The target is an HNH nuclease domain-containing protein from Streptomyces, possibly just one domain of it.

Target sequence: MGGVSFAPVPDFPRYTVCSDGTLYGWKYARPLKPKRDAGGYLQVDLADRGRRRSVRMHTIVLEAFVGVRPDGREAAHLDGNPTNNDVSNLAWVTHAENIAHRAAHGTKVRGERFWSARLTSDKVRELRRRHTAGESAQSMADEFGVSRHSAWKAATGRSWKHVQ

Starting binder sequence: MKFNFKKVDAKVMQIATDLAKRLLGDDDDRLIGELSQDGDTIKVDYPDHNLSMTFRLKESDDGKVSATVDPKLGDDTDTITVSLD

Folding the sequences together gives this model.
Amino acid sequence: MGGVSFAPVPDFPRYTVCSDGTLYGWKYARPLKPKRDAGGYLQVDLADRGRRRSVRMHTIVLEAFVGVRPDGREAAHLDGNPTNNDVSNLAWVTHAENIAHRAAHGTKVRGERFWSARLTSDKVRELRRRHTAGESAQSMADEFGVSRHSAWKAATGRSWKHVQ
Amino acid sequence: MKFNFKKVDAKVMQIATDLAKRLLGDDDDRLIGELSQDGDTIKVDYPDHNLSMTFRLKESDDGKVSATVDPKLGDDTDTITVSLD
């Protein structure tokens, strides 16, 4: 049975984002209503103890489920519908891929999700080997598609504590 | 279809996130849970961490909802009671 995936919003832990593009604040038990911006994209305003972020829903979904935006990439809707924020419809794509998608609207986009954007037990083991060999947390974060902090915690054993 | 359980799902996701951070020692934000429901039972799995949780829902006479939660981390299991109000 297919379920829904969920994760805390990065840097805004009092928000939960679902793989279908639904966003919850912890104060209310119902989805937040995004606003449409001028380009037709769904946008939300996040706030937590003085920290604020205005951001498109597709960016939040990708950051939570796939990882931080890789250098030189941008968020894209694979079906061309800017309100369809199911994670299966989203990808971090190169600028060239995004230009080709917009020009060829309605054709398939090379919209592979970044297979390395989420840590797994095997990736953590590799990350630790590279850390021991002297590679920086930032360099590994960029390659593995995770935040520097997440890479550093995994590399130093502060996270993923049952992975050997 | 998830139309009648949106409030309960939101609370389950919140509790699961807090519990997972406590159990895994990870206070960062990359905990991806997978929620599925079968009747009065909600399962939350964190497959990348070998962690699962089973929420068994219970409604009292006054309409308040609670759950027992059975987290399993590897071979370790426990049972916790939580409020879903």

All structures and binding effects here come from computation, and none from measurement.

The first mutant swaps the binder's D to K at position 18, K to W at 21 and R to N at 30. The aspartate rests on target W26, while the lysine grazes target P13 and the arginine grazes target E63 and A64. Computed binding goes up, and this becomes the running best. Binder K18 stays on target W26, and N30 brushes target R118, L119 and W160. The new tryptophan lies against target P8, P13 and W26. Aromatic rings pair well with prolines, so it is the likeliest contributor, though no swap is tested alone.

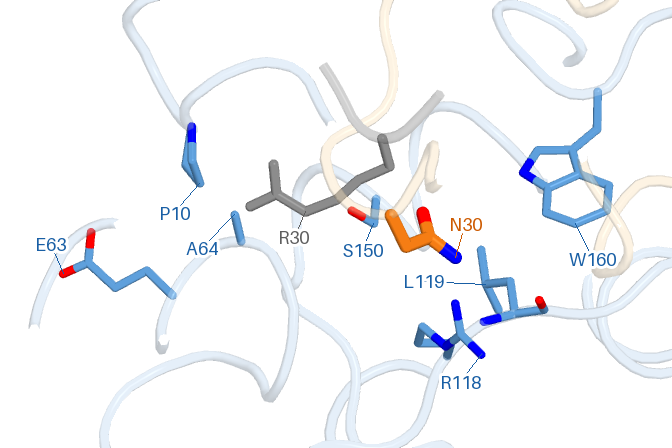
R to N at position 30 near target R118, L119 and W160, with the old side chain gray, the new one orange and target residues blue. Only one of the repeated predictions is pictured each time, with dashes for its possible hydrogen bonds; a bond that most other predictions lack is treated as absent in the text.

Next come K to T at position 6, Q to E at 14 and D to E at 48. The lysine has no lasting contact, the glutamine touches target W26, and the aspartate forms a salt bridge with target R118. Predicted affinity is essentially unchanged, so the running best stays. Binder E14 still touches W26, and E48 keeps the bridge while reaching target T120 and W160. Either acid seems to serve at 48.

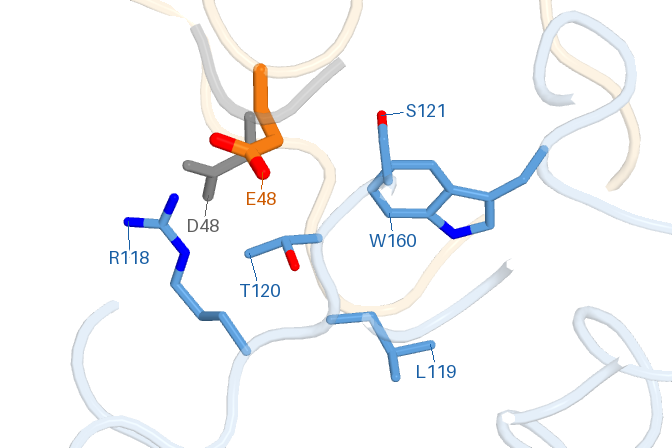
D to E at position 48, with target R118, T120 and W160.

Another mutant has I to W at position 32, D to Q at 48 and H to Y at 49. The old residues meet target F65, R118 and W160, respectively. The predicted effect is negative, and the swaps are dropped. The tryptophan adds target F114, W115 and R118, and the tyrosine adds target H162, but neutral glutamine cannot form the salt bridge. That loss may outweigh the extra packing.

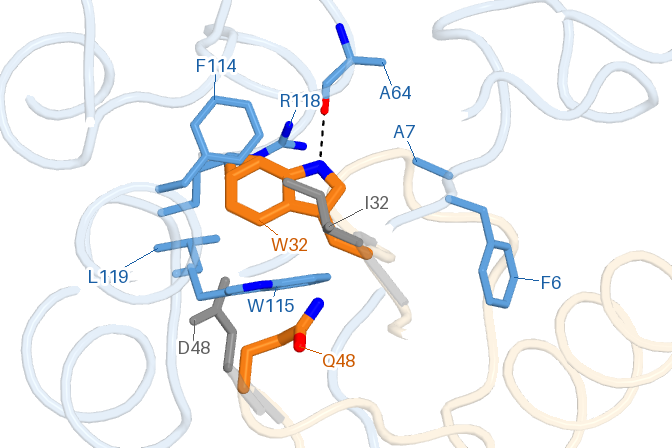
I to W at position 32 and D to Q at 48, with target F114, W115 and R118.

Now take T to A at position 17, E to M at 34 and Y to W at 46. The threonine sits against target P8 and W26, the glutamate skims target V4 to F6, and the tyrosine contacts F6. Computed binding goes down sharply. The methionine and tryptophan touch what their predecessors did, but alanine hardly reaches the target, and binder W21 loses P8. Trimming position 17 probably loosens the first helix's fit.

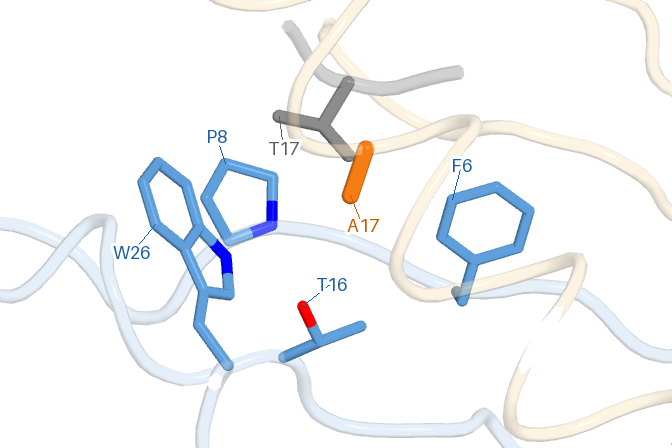
T to A at position 17, with target F6, P8, T16 and W26.

The next swaps are G to Y at position 25, G to D at 33 and L to F at 73. Binder G25 lightly touches target R158, S159 and K161, G33 hydrogen-bonds backbone to backbone with target F6, and L73 contacts target H162. This mutant is expected to be a much weaker binder. No reliable docked arrangement emerges, so contacts cannot explain it. Either glycine may occupy a spot too tight for a side chain.

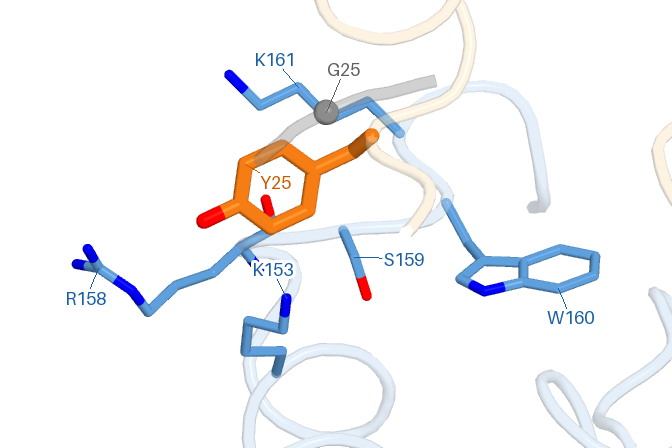
G to Y at position 25, overlaid on the earlier design's pose near target R158 to K161.

Consider W to F at position 21, L to N at 31 and D to N at 48. The tryptophan covers target P8, P13 and W26, the leucine touches P8, and the aspartate pairs with target R118. Predicted affinity is lower. The asparagine at 31 still meets P8, but the smaller ring at 21 misses W26 and the salt bridge disappears. Either loss could matter.

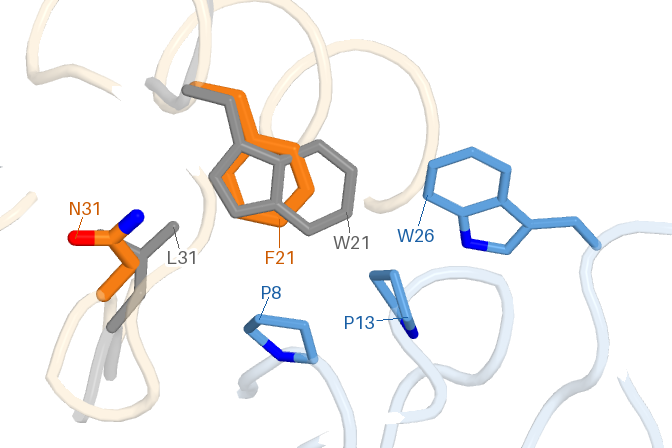
W to F at position 21 and L to N at 31, with target P8, P13 and W26.

Here the swaps are M to W at position 13, L to F at 24 and D to E at 28. The methionine nestles among target F6, T16, C18 and Y24. The leucine touches target H162 and makes backbone hydrogen bonds with target W160 and K161, while the aspartate grazes target P8 and K153. The predicted effect is strongly negative. Tryptophan keeps the methionine's partners, but position 24 loses its hold, and the glutamate comes near the like charge of target D11. Lost backbone bonds and repulsion are plausible costs.

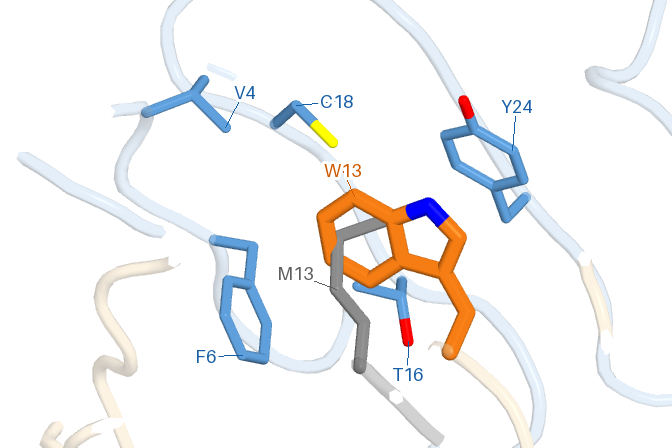
M to W at position 13, with target F6, T16, C18 and Y24.

The following mutant carries A to L at position 16, N to D at 30 and E to R at 34. All make only glancing contacts beforehand: alanine with target F6, asparagine with target R118, L119 and W160, and glutamate with target V4 to F6. Computed binding goes down by a wide margin. Yet the leucine packs against F6 and the aspartate gains a salt bridge with target K153, while the arginine stays peripheral. These contacts do not explain the decline.

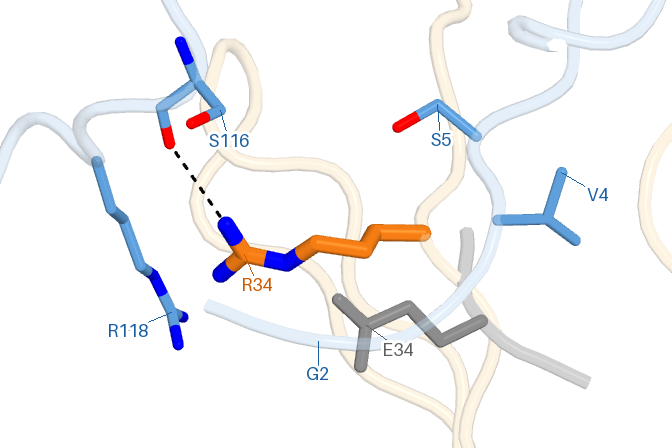
E to R at position 34, with target G2, V4 and S5.

Then come M to R at position 13, W to R at 21 and G to N at 25. The methionine and tryptophan occupy their patches around target F6 and P13, and the glycine skims target K161 and its neighbors. The model expects a weaker binder. Binder R13 adds a hydrogen bond to target Y24 and N25 touches K161, but R21 retains only P13, and positions 14, 17 and 18 lose target W26. Charged side chains probably suit these largely nonpolar patches poorly.

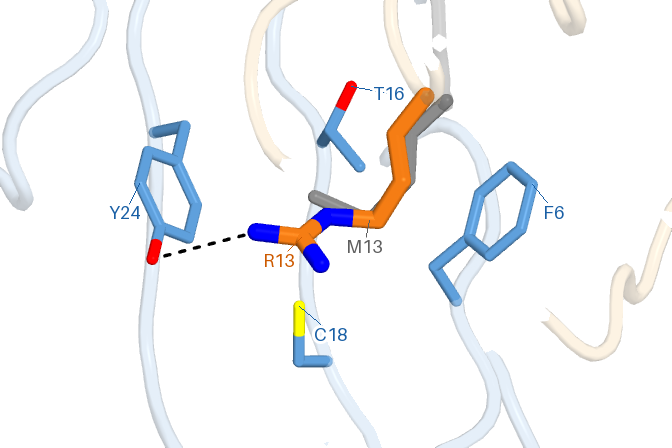
M to R at position 13, with target F6, T16, C18 and Y24.

Another combination is M to I at position 13, V to N at 44 and D to L at 48. The methionine and valine both touch target F6, and the aspartate bridges to target R118. Predicted affinity is lower than for the running best. The shorter, branched isoleucine misses the methionine's contacts with target C18 and Y24, polar asparagine now faces F6, and leucine touches R118 without pairing charges. Each could contribute.

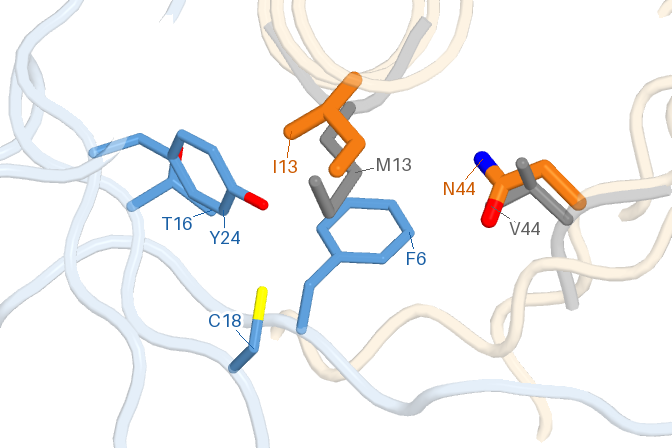
M to I at position 13 and V to N at 44, with target F6, T16, C18 and Y24.

Next are K to V at position 18, G to Q at 25 and G to L at 33. The lysine lies on target W26, binder G25 is near target K161, and binder G33 pairs with the backbone of target F6. Computed binding goes down steeply. The binder docks differently, with valine on target F6, Y24 and A29 and neither glycine replacement in lasting contact. As before, replacing both glycines may disrupt the original fit.

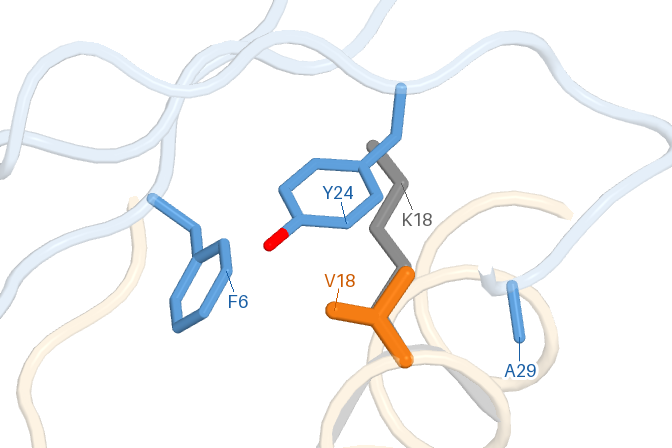
K to V at position 18, with the old binder overlaid on the new pose near target F6, Y24 and A29.

This mutant has K to F at position 18, I to L at 32 and D to S at 38. The lysine contacts target W26, the isoleucine contacts target F65, and the aspartate has no regular partner. The predicted effect is negative. Leucine keeps F65 and adds target R118, while the serine and phenylalanine make no lasting contact. Losing W26 at position 18 is a possible cause.

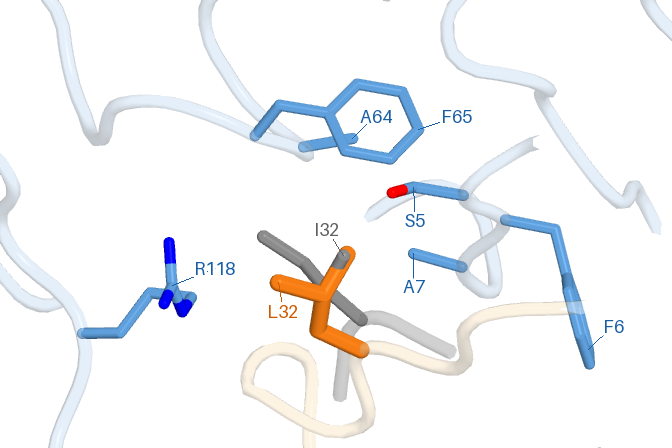
I to L at position 32, with target F65 and R118.

Now the swaps are A to V at position 16, I to T at 32 and H to Y at 49. The old residues graze target F6, rest on target F65 and touch target W160, respectively. Predicted affinity is far lower. The valine packs against F6 and the tyrosine adds target H162, but the binder shifts, the threonine misses F65, and binder W21 loses target P8. Both enlargements at 16 accompany large declines, hinting at limited room.

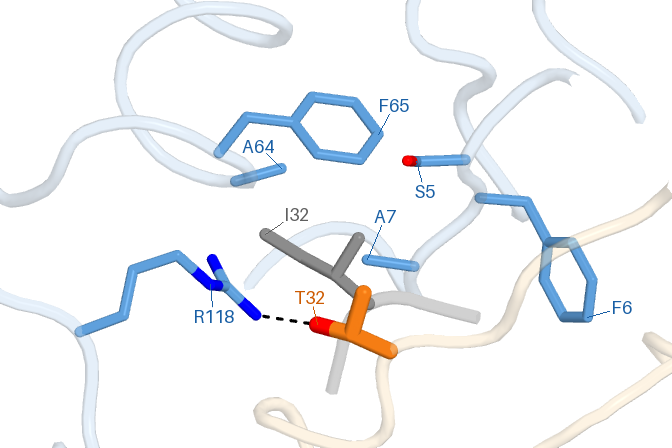
I to T at position 32, with target F6, A7, F65 and R118.

Take K to V at position 7, D to L at 27 and E to W at 34. The lysine brushes target A29, the aspartate has no lasting contact, and the glutamate skims target V4 to F6. This mutant is expected to be a stronger binder, and it becomes the running best with all its swaps. Valine settles on A29, leucine on target S159 and W160, and tryptophan across target G3, V4 and S5. Replacing loosely engaged charges with well-fitting nonpolar groups probably helps. Shape seems to count too, since methionine at 34 only grazes this stretch.

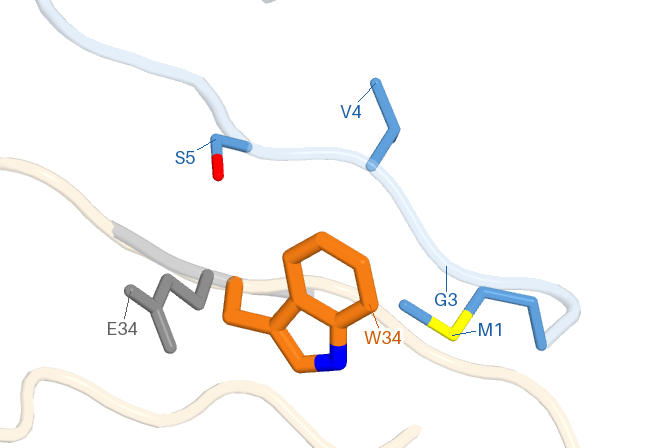
E to W at position 34, with target G3, V4 and S5.

The next mutant makes A to L at position 10, L to F at 35 and Y to H at 46. The alanine sits against target Y24 and A29. The leucine and tyrosine touch target F6, and the leucine's backbone bonds to target V4. The predicted effect is heavily negative. No dependable pose is found, so crowding by the larger groups at 10 and 35 is only a guess.

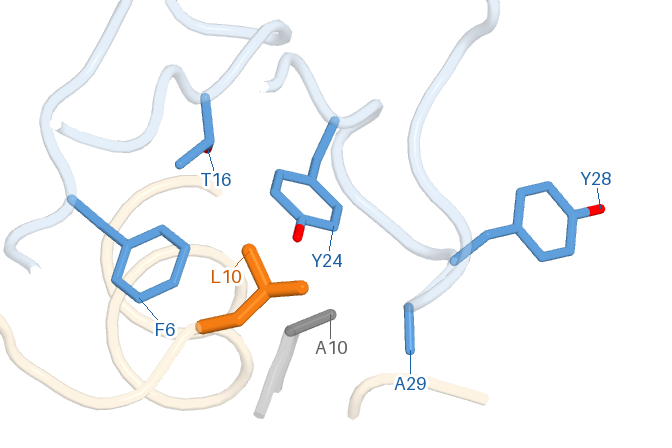
A to L at position 10, with target F6, Y24 and A29.

Then we have K to R at position 6, D to Y at 26 and L to E at 31. The lysine grazes target Y24 and A29, the aspartate forms salt bridges with target K153 and R158, and the leucine touches target P8. Computed binding goes down. Arginine reaches target P31, and glutamate trades P8 for a hydrogen bond to target W160. Tyrosine keeps a backbone bond to R158 and hydrogen-bonds to K153, which probably cannot replace the lost charge pairing.

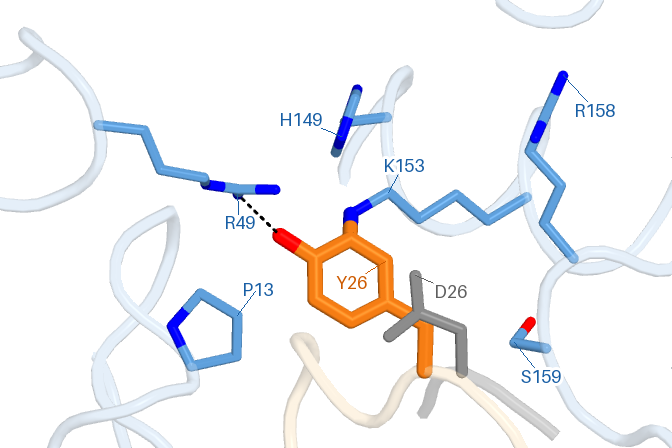
D to Y at position 26, with target P13, K153 and R158.

Consider D to G at position 26, D to W at 28 and I to F at 32. Both aspartates pair with target K153, the first also with target R158, and the isoleucine rests on target F65. A much weaker binder is predicted. The model finds no trustworthy placement, leaving the cause open, though removing both acids beside this basic patch is a reasonable suspect.

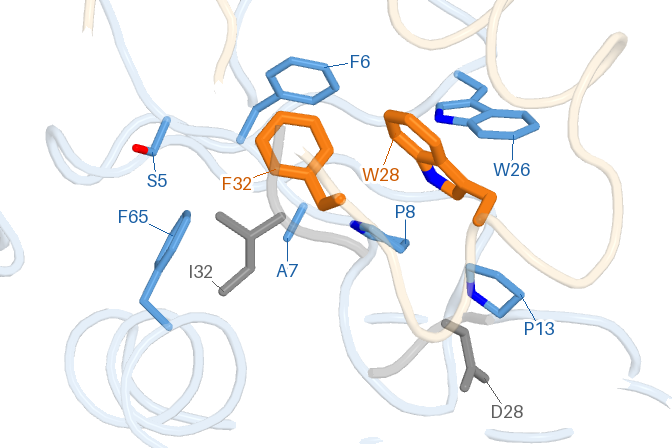
I to F at position 32 and D to W at 28, overlaid on the earlier design's pose near target P8, P13 and F65.

Another mutant swaps K to I at position 11, N to D at 30 and L to Y at 31. The lysine has no regular partner, and the leucine touches target P8. The asparagine now lies against target R118 and W160 and hydrogen-bonds to the backbone of target L119. Predicted affinity is much lower. Isoleucine stays out of contact, aspartate only touches L119, and tyrosine leaves P8 to bond with the W160 backbone. Binder L27 also loses its contacts. The loop may need asparagine's amide, which can donate hydrogen bonds where aspartate cannot.

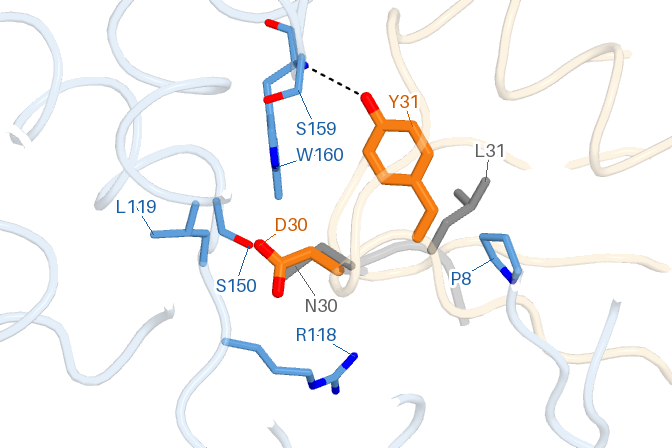
N to D at position 30 and L to Y at 31, with target P8, R118, L119 and W160.

The best design overall carries D to K at position 18, K to W at 21, R to N at 30, K to V at 7, D to L at 27 and E to W at 34. Its modelled interface is confident, and its predicted affinity is higher than the starting binder's.

Best sequence: MKFNFKVVDAKVMQIATKLAWRLLGDLDDNLIGWLSQDGDTIKVDYPDHNLSMTFRLKESDDGKVSATVDPKLGDDTDTITVSLD

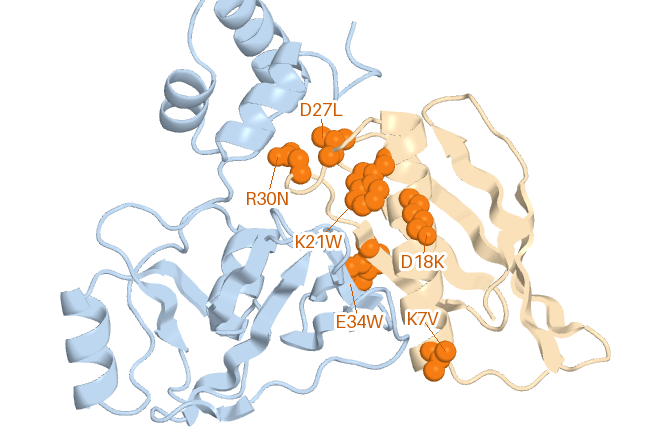
The whole final complex, with the target pale blue, the binder pale orange and side chains that differ from the start as orange spheres.

Because the swaps come in groups, preferences at single positions remain inferences. Along the binder's first helix, the predictions favor small nonpolar residues at 7 and 10 against target A29, and a flexible methionine at 13 among target F6, T16, C18 and Y24. They favor threonine at 17 and lysine at 18 on target W26, with tryptophan at 21 spanning target P8, P13 and W26. On the first strand, they favor G33 and L35 pairing with the target's backbone at F6 and V4, and tryptophan at 34 lying alongside. Binder V44 and Y46 add cover for target F6.

Around the loops, the favored pattern is binder L24 bonded to the backbone of target W160 and K161, L27 and N30 on target W160, L31 on target P8 and I32 on target F65. Acids suit positions 26 and 28, facing target K153, and position 48, facing target R118. The predictions disfavor mutants that remove these charges, replace the glycines at 25 and 33, enlarge the alanines at 10 and 16, or put aspartate at 30. Added contacts appear to help only when the existing packing, backbone bonds and salt bridges survive.